Target, a DUF2513 domain-containing protein from Peptoclostridium sp.: MELDIKHQVLFAIYSEYQKDIPNMQNVNFKSLDMDSLAFRVALLKLQNEGLIDGLVTCPPGTRLAEKVKALLMEGVMPTREGIEYVERKLEVARDLSGREKLKLVSDKLGRLGYEILKEFVAAQFK

Starting nanobody, numbered sequentially along the chain: QVQLVESGGGLVQPGRSLRLSCAASGYIFFLFAMAWYRQAPGKQRELVASISSSGRTNYADSVKGRFTISRDNGKNTVYLQMNSLKPEDTAVYYCNVKGTSYWGQGTQVTVSS

Structure prediction before any mutation:
């Protein structure tokens, strides 16, 4: 069983965002080792839910299969709601620097087993 | 800000073993696939091994059965155990966050008879 793909993508965007010089092209299906279609669908869901912004998509009414072919990551950023969502889910204090937040999250969650992490995130979602 | 620091390289005789380490910081390590690449003089950089966040591994045909990639998410570290080393394994070995622009500085491995 794997951590929910949508949350993995959001957390990866958050990780890149916290860097002094982010490059969102580094968040991709290869770096997350996931199916490319699943990655693209996750991006569409995250933007529809208002957790990220800047994803370039097709016009309204375009079929899902066509939408997933024309996505650009370059301008993607988490929204304020997306940042607050991640920090609530991961129990990160808002007054820490980006570097401190990344270290805290990496150290805390790196000790958890992958299955326990999945259950932790799911429990916070409710 | 992303730092990947390789260690464990050196000069060894054919048939011997080395273990490379890559200490990672500046990103949420457990989310990302990690890879080892190598580049011999006059050759293109090539993928040696990769490991996903869930621990799935892939190897170049030239190293299968001899090399083992592993990771310790609690220590933010990825390893490459290199057994039965051959002269053709001589290269600079690089740690990389797979599919990204984040690279280590490299560590030299020299296998010499």
């Amino acid at each position: 069983m794997e951590l929910d793909i949508k949350h993995q993508v959001l957390f990866a965007i958050y990780s890149e965002y916290q860097k002094d010089i982010p490059n969102m092209q580094n968040v991709n299906f290869k770096s997350l080792d996931m199916d490319s279609l699943a990655f693209r669908v996750a991006l569409l869901k995250l933007q529809n839910e208002g957790l990220i912004d800047g994803l370039v998509t097709c016009p309204p009414g375009t079929r899902l299969a066509e939408k997933v072919k024309a996505l650009l990551m370059e301008g993607v950023m988490p929204t304020r709601e997306g940042i607050e969502y991640v920090e609530r889910k991961l129990e990160v204090a808002r007054d820490l620097s980006g570097r401190e937040k990344l270290k805290l999250v990496s150290d805390k969650l790196g000790r958890l087993g992958y299955e326990i992490l999945k259950e932790f995130v799911a429990a916070q979602f409710k | 800000q992303v730092q990947l620091v390789e260690s464990g390289g050196g000069l060894v005789q054919p048939g011997r073993s080395l273990r490379l380490s890559c200490a990672a910081s500046g990103y949420i390590f457990f989310l990302f696939a990690m890879a080892w690449y190598r580049q011999a003089p006059g050759k293109q950089r090539e993928l040696v091994a990769s490991i996903s966040s869930s621990g799935r591994t892939n190897y170049a045909d030239s190293v299968k059965g001899r090399f083992t990639i592993s990771r310790d998410n609690g220590k933010n570290t990825v390893y490459l155990q290199m057994n039965s080393l051959k002269p053709e394994d001589t290269a600079v070995y690089y740690c990389n966050v797979k599919g990204t622009s984040y690279w280590g500085q490299g560590t030299q491995v020299t296998v010499s008879s």

All structures and binding outcomes described here were predicted by computation rather than measured.

## Variant 1: G26Y

G26, in the nanobody's CDR1, only grazed target K19 and L102. Mutating it to tyrosine was predicted to weaken binding greatly. The ring merely brushed those residues and target R99, and although binder F30 gained contact with target M1, binder I28 lost its backbone hydrogen bond to target S15. The loop may have needed glycine's small size or flexibility.

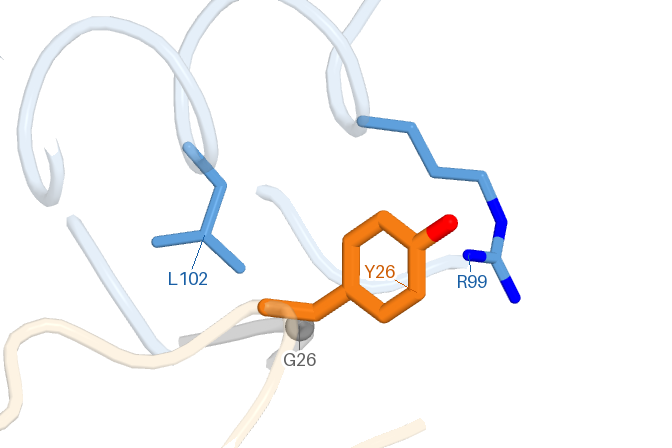
G26Y, with the old residue in gray, the new one in orange, and target R99 and L102 in blue. Throughout, dashed lines are the polar contacts of just the one model drawn; some don't hold up in repeat predictions, and the text doesn't count them.

## Variant 2: R56H

R56, in CDR2, formed salt bridges with target loop residues E2 and D33. With histidine there, predicted binding was reduced. H56 made no lasting contact, probably because it was too short and too weakly charged to engage the acidic pair.

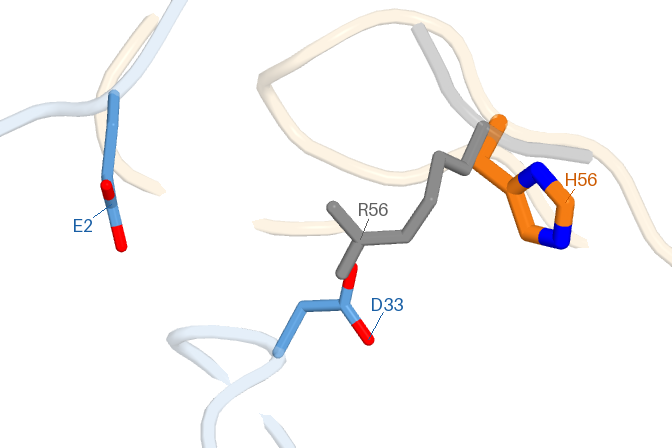
R56H beside target E2 and D33.

## Variant 3: R56Y

The same salt-bridging arginine was changed to tyrosine, which was computed to be highly unfavorable. Y56 found no steady partner, and framework G74 lost its backbone hydrogen bond with target G110. Both replacements thus pointed to a need for a long, positive side chain, and the starting sequence remained the working design.

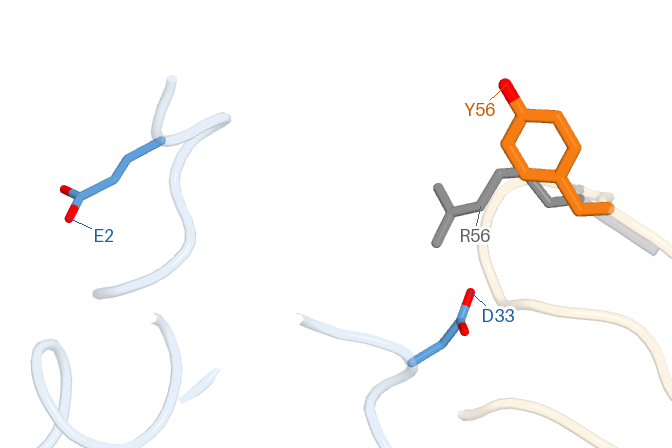
R56Y beside target E2 and D33.

## Variant 4: T100W

T100, in CDR3, rested against target N26. Tryptophan here was predicted to strengthen binding, and T100W entered the working design.

W100 lay against target N26 and S31 and hydrogen-bonded to the N26 backbone. Binder V97 also reached target S31, while binder F29 and N76 gained hydrogen bonds to target S106 and D107, respectively. The broad indole and these additions apparently outweighed the hydrogen bonds lost from binder G99 and S101 to target N28 and N26.

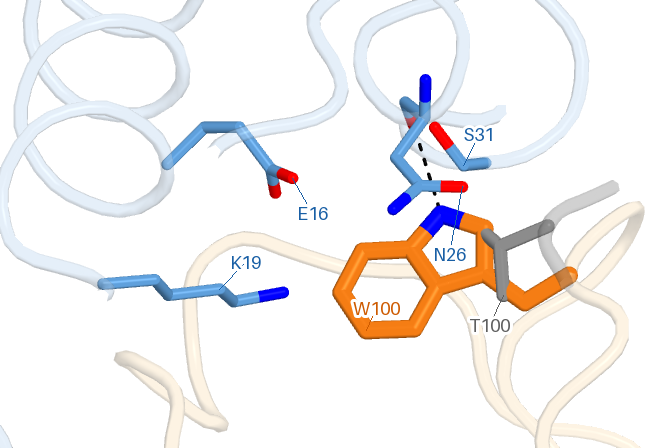
T100W with target E16, K19, N26 and S31.

## Variant 5: I28V and S52E

I28, in CDR1, nestled against target S15, L102 and V105, with a backbone hydrogen bond to S15. S52, in CDR2, touched target D33. The double mutant was expected to be a much weaker binder than the working design, and it could not be placed reliably on the target. Valine may have underfilled a hydrophobic patch, or glutamate may have been repelled by D33, but the two effects were not separated.

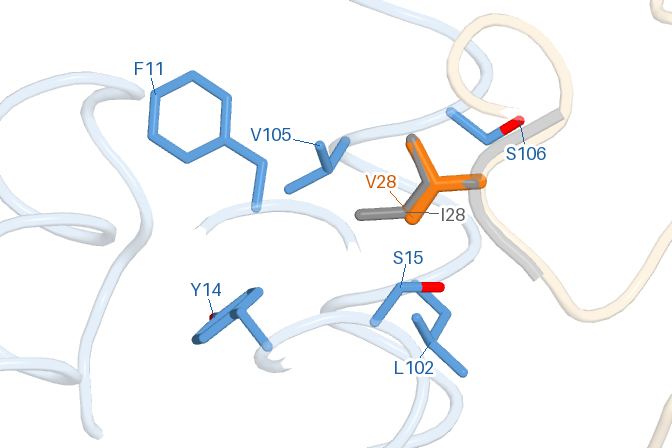
I28V overlaid on the earlier design's pose, with target F11, Y14, S15, L102, V105 and S106.

## Variant 6: F29L and F32Y

In CDR1, the backbone of F29 hydrogen-bonded to target S106, while F32 sat against target A12, S31 and L32. Changing both was far inferior by the score. No trustworthy binding mode emerged, so contacts could not explain the result. Burying a tyrosine hydroxyl and altering the loop's internal support were both possible costs.

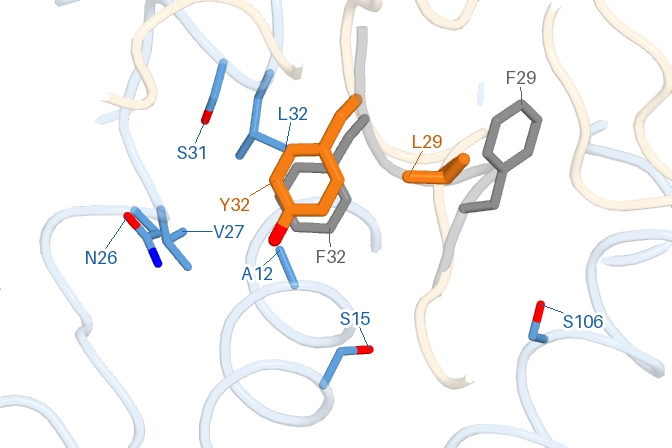
F29L and F32Y with target A12, S15, N26, V27, S31, L32 and S106.

## Variant 7: F30I

F30, in CDR1, contacted target L109, Y114 and L117, a hydrophobic helical surface. Isoleucine improved predicted binding, and F30I joined T100W in the working design. I30 kept L109 and Y114 as partners but exchanged L117 for target G113. Its compact, branched shape may have fitted this surface more comfortably than the ring.

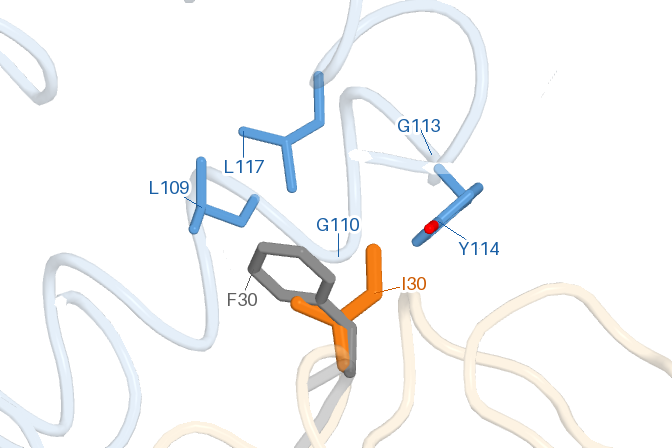
F30I with target L109, G110, G113, Y114 and L117.

## Variant 8: A33S and S53D

A33, in CDR1, shared a backbone hydrogen bond with target S31. S53, in CDR2, hydrogen-bonded to target Q8 and touched target Y114. Together, the mutations were predicted to weaken binding sharply, leaving the complex's geometry uncertain. A hydroxyl could have disturbed the backbone pairing, or a charge could have been costly beside Y114.

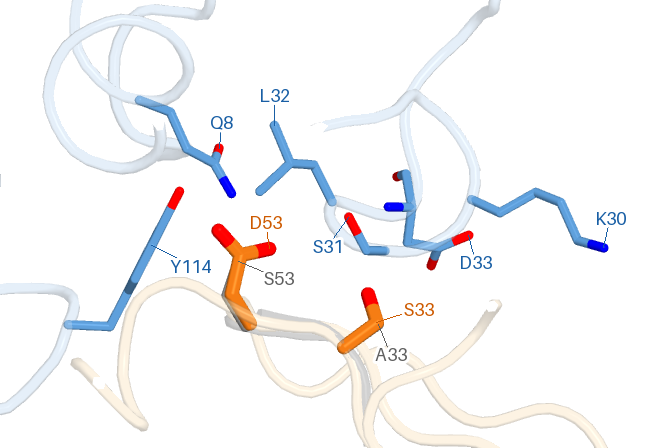
A33S and S53D overlaid on the earlier design's pose, with target Q8, K30, S31, L32, D33 and Y114.

## Variant 9: F29K

Binder F29, which met target S106 through its backbone, was now mutated alone. Lysine was computed to be strongly unfavorable and gave no dependable model of the complex. Since lysine could in principle make the same backbone bond, the phenyl ring may have served to hold CDR1 in shape, a reading also compatible with the variant containing F29L.

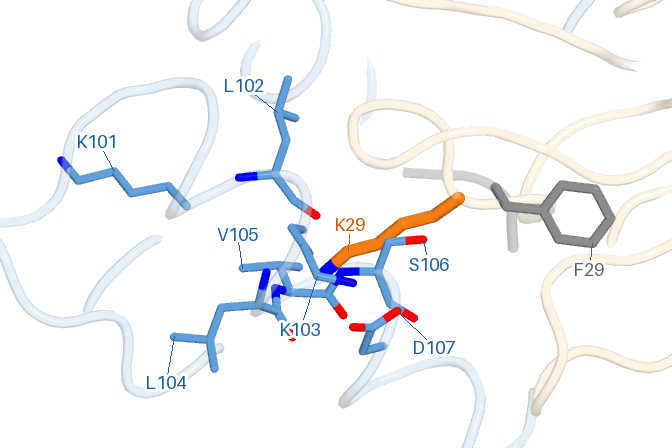
F29K overlaid on the earlier design's pose, with target residues K101 through D107.

## Variant 10: S54M and R56Y

In CDR2, S54 leaned on target Y114, and R56 still paired with target E2 and D33. Predicted binding was greatly reduced by this combination. M54 retained the Y114 contact, but Y56 made no stable contact, and binder F29 lost its bond to target S106. Given the earlier result for R56Y alone, the missing salt bridges were a likely cause, while methionine's own effect remained unknown.

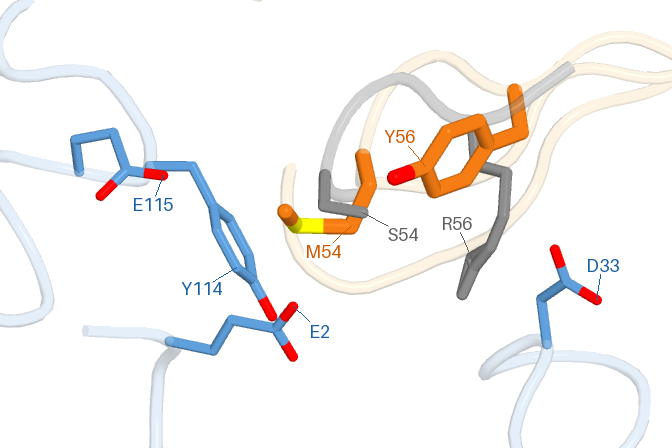
S54M and R56Y with target E2, D33, Y114 and E115.

## Variant 11: L31F and S53G

L31, in CDR1, touched target F11 and made a backbone hydrogen bond to target Q8. S53, in CDR2, also bonded to Q8 and lay against target Y114. This variant was superior by the score, so the working design took up both mutations.

F31 reached target F11, L109 and L117, whereas G53 only skimmed Y114, and neither bonded to Q8. Binder I28, F32 and S54 gained contacts with target S106, S15 and E2, respectively, while binder I30 lost target G113. The larger ring plausibly filled the hydrophobic surface better, and glycine may have let CDR2 settle, but neither mutation was tested alone.

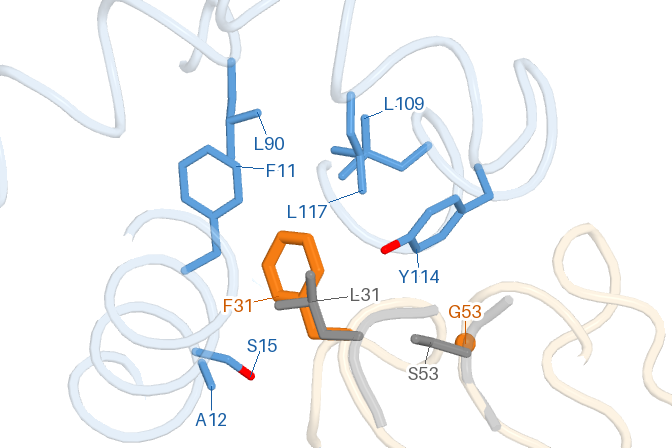
L31F and S53G with target F11, A12, S15, L90, L109, Y114 and L117.

## Variant 12: I28P

Binder I28 now contacted target Y14, S15, L102, V105 and S106, and retained its backbone bond to S15. The proline variant was expected to be a far weaker binder. P28 touched only S15, binder F32 lost its contact with that serine, and binder K98 lost a salt bridge to target D33. Proline's short reach and lack of a backbone NH probably cost both the packing and the hydrogen bond.

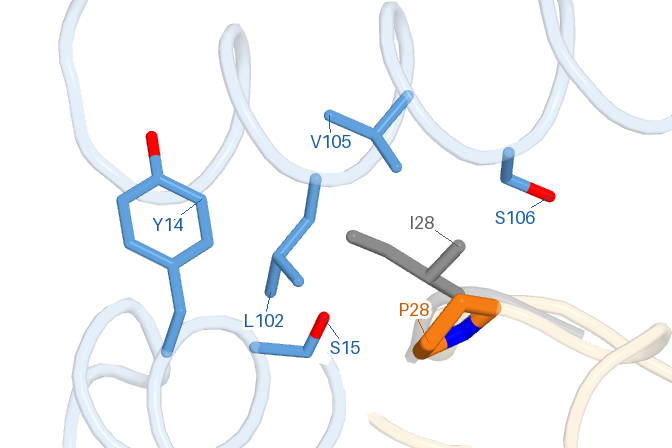
I28P with target Y14, S15, L102, V105 and S106.

## Variant 13: Y27N

Y27, in CDR1, made only glancing contact with target S15, K19, L102 and S106. Asparagine was predicted to weaken binding severely, and the nanobody's placement became unreliable. Such light contacts did not explain so large a loss, though the ring may have supported the loop's conformation.

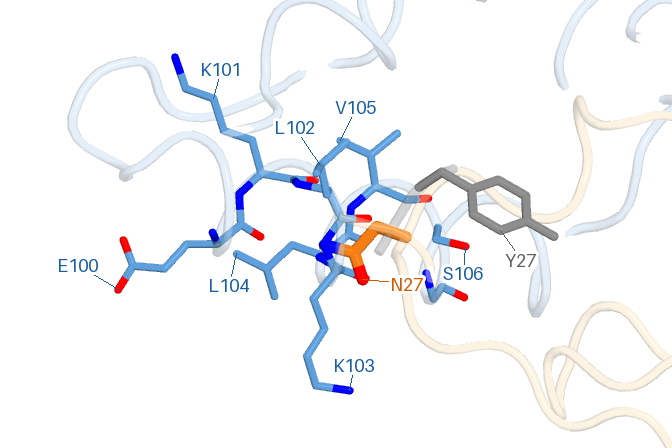
Y27N overlaid on the earlier design's pose, with target residues E100 through D107.

## Variant 14: I30D

Binder I30 lay against target L109 and Y114. Aspartate in its place was computed to be very unfavorable, with no convincing bound arrangement. Phenylalanine and isoleucine had both been accommodated here, suggesting that the problem was stripping water from a charged group against a nonpolar surface.

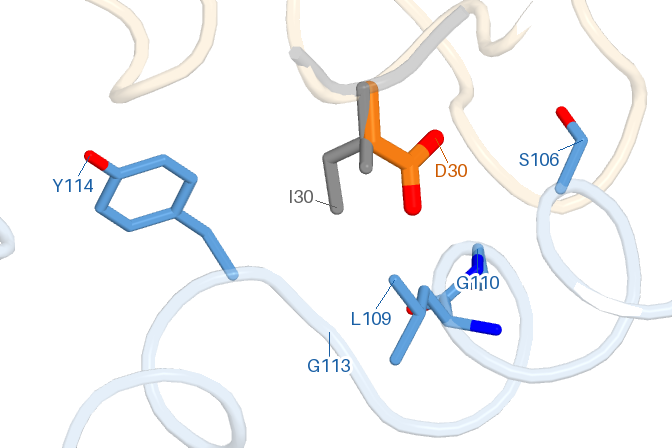
I30D overlaid on the earlier design's pose, with target S106, L109, G110, G113 and Y114.

## Variant 15: G26W and Y27T

Binder G26 and Y27 both brushed target K19 and L102, with Y27 also near target S15 and S106. The double mutant was far inferior by the score and had no well-defined position on the target. Either mutation could have been responsible, as earlier single changes suggested that both sites helped shape CDR1.

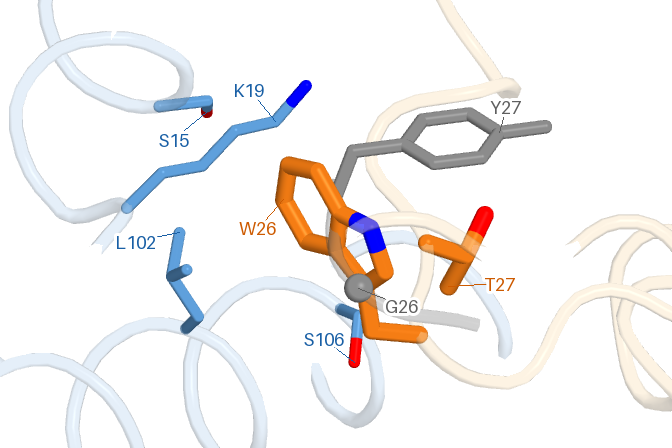
G26W and Y27T with target S15, K19, L102 and S106.

## Variant 16: A33H and S52D

Binder A33 paired with the backbone of target S31, and binder S52 touched target D33. Mutating both reduced predicted binding drastically, and no reliable complex was obtained. Histidine may have crowded the backbone pairing, or aspartate may have repelled D33, as suspected for S52E.

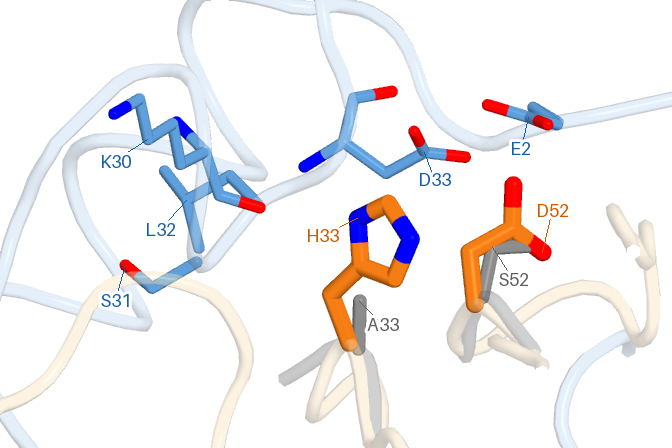
A33H and S52D overlaid on the earlier design's pose, with target E2, K30, S31, L32 and D33.

## Variant 17: F32Q

Binder F32 was seated among target A12, S15, S31 and L32. The glutamine variant was expected to be a much weaker binder. Q32 hydrogen-bonded to S31 but gave up the ring's packing. Binder I28 also lost target Y14 and S106, and binder K98 lost target K30, although binder V2 gained target K19. A polar bond seemed a poor substitute for the buried aromatic surface.

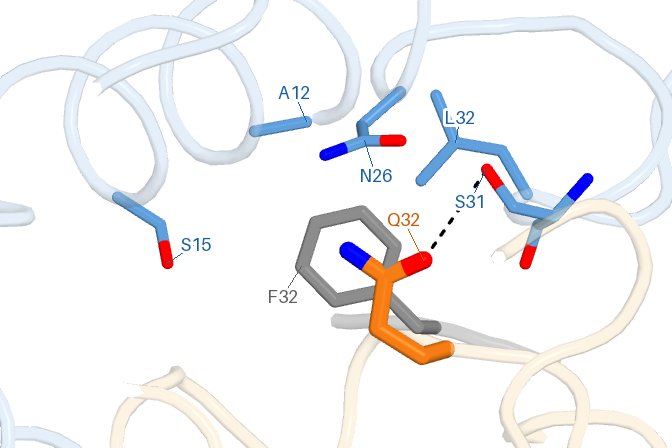
F32Q with target A12, S15, N26, S31 and L32.

## The final design

The best design carried F30I, L31F, S53G and T100W. It had a confidently modelled interface and was predicted to bind far more strongly than the starting nanobody.

Final sequence: QVQLVESGGGLVQPGRSLRLSCAASGYIFIFFAMAWYRQAPGKQRELVASISGSGRTNYADSVKGRFTISRDNGKNTVYLQMNSLKPEDTAVYYCNVKGWSYWGQGTQVTVSS

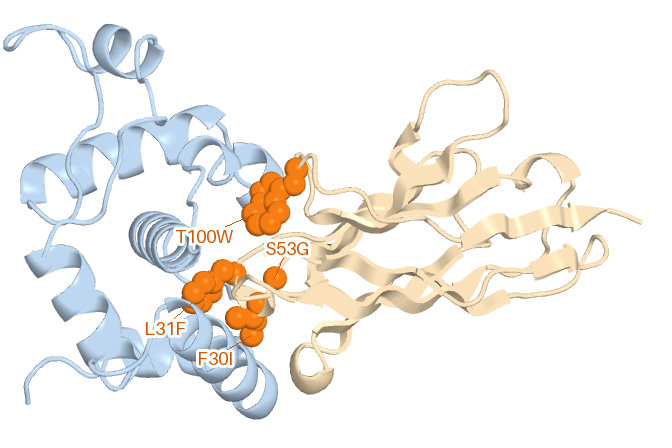
The final complex, with the target in pale blue, the binder in pale orange and the mutated side chains as orange spheres.

## What the predictions favored

The predictions favored a hydrophobic CDR1 against the target's helices. Branched isoleucines at binder positions 28 and 30 met the target patches at L102/V105 and L109/Y114, respectively. Phenylalanine at 32 covered target A12 and L32, and phenylalanine at 31, introduced together with glycine at 53, reached target F11, L109 and L117.

Around this core, they favored arginine at binder position 56 for target E2 and D33, and tryptophan at 100 for target N26 and S31. Backbone hydrogen bonds tied binder I28 to target S15, binder F29 to target S106, and binder A33 and K98 to target S31.

In the binder, the predictions argued against charge at 30, a polar replacement for F32, proline at 28 and loss of R56. Acids at 52 or 53 and larger residues at 33 were also suspect, though tested only in pairs. Finally, they favored keeping G26, Y27 and F29, whose replacement was costly despite little side-chain contact with the target.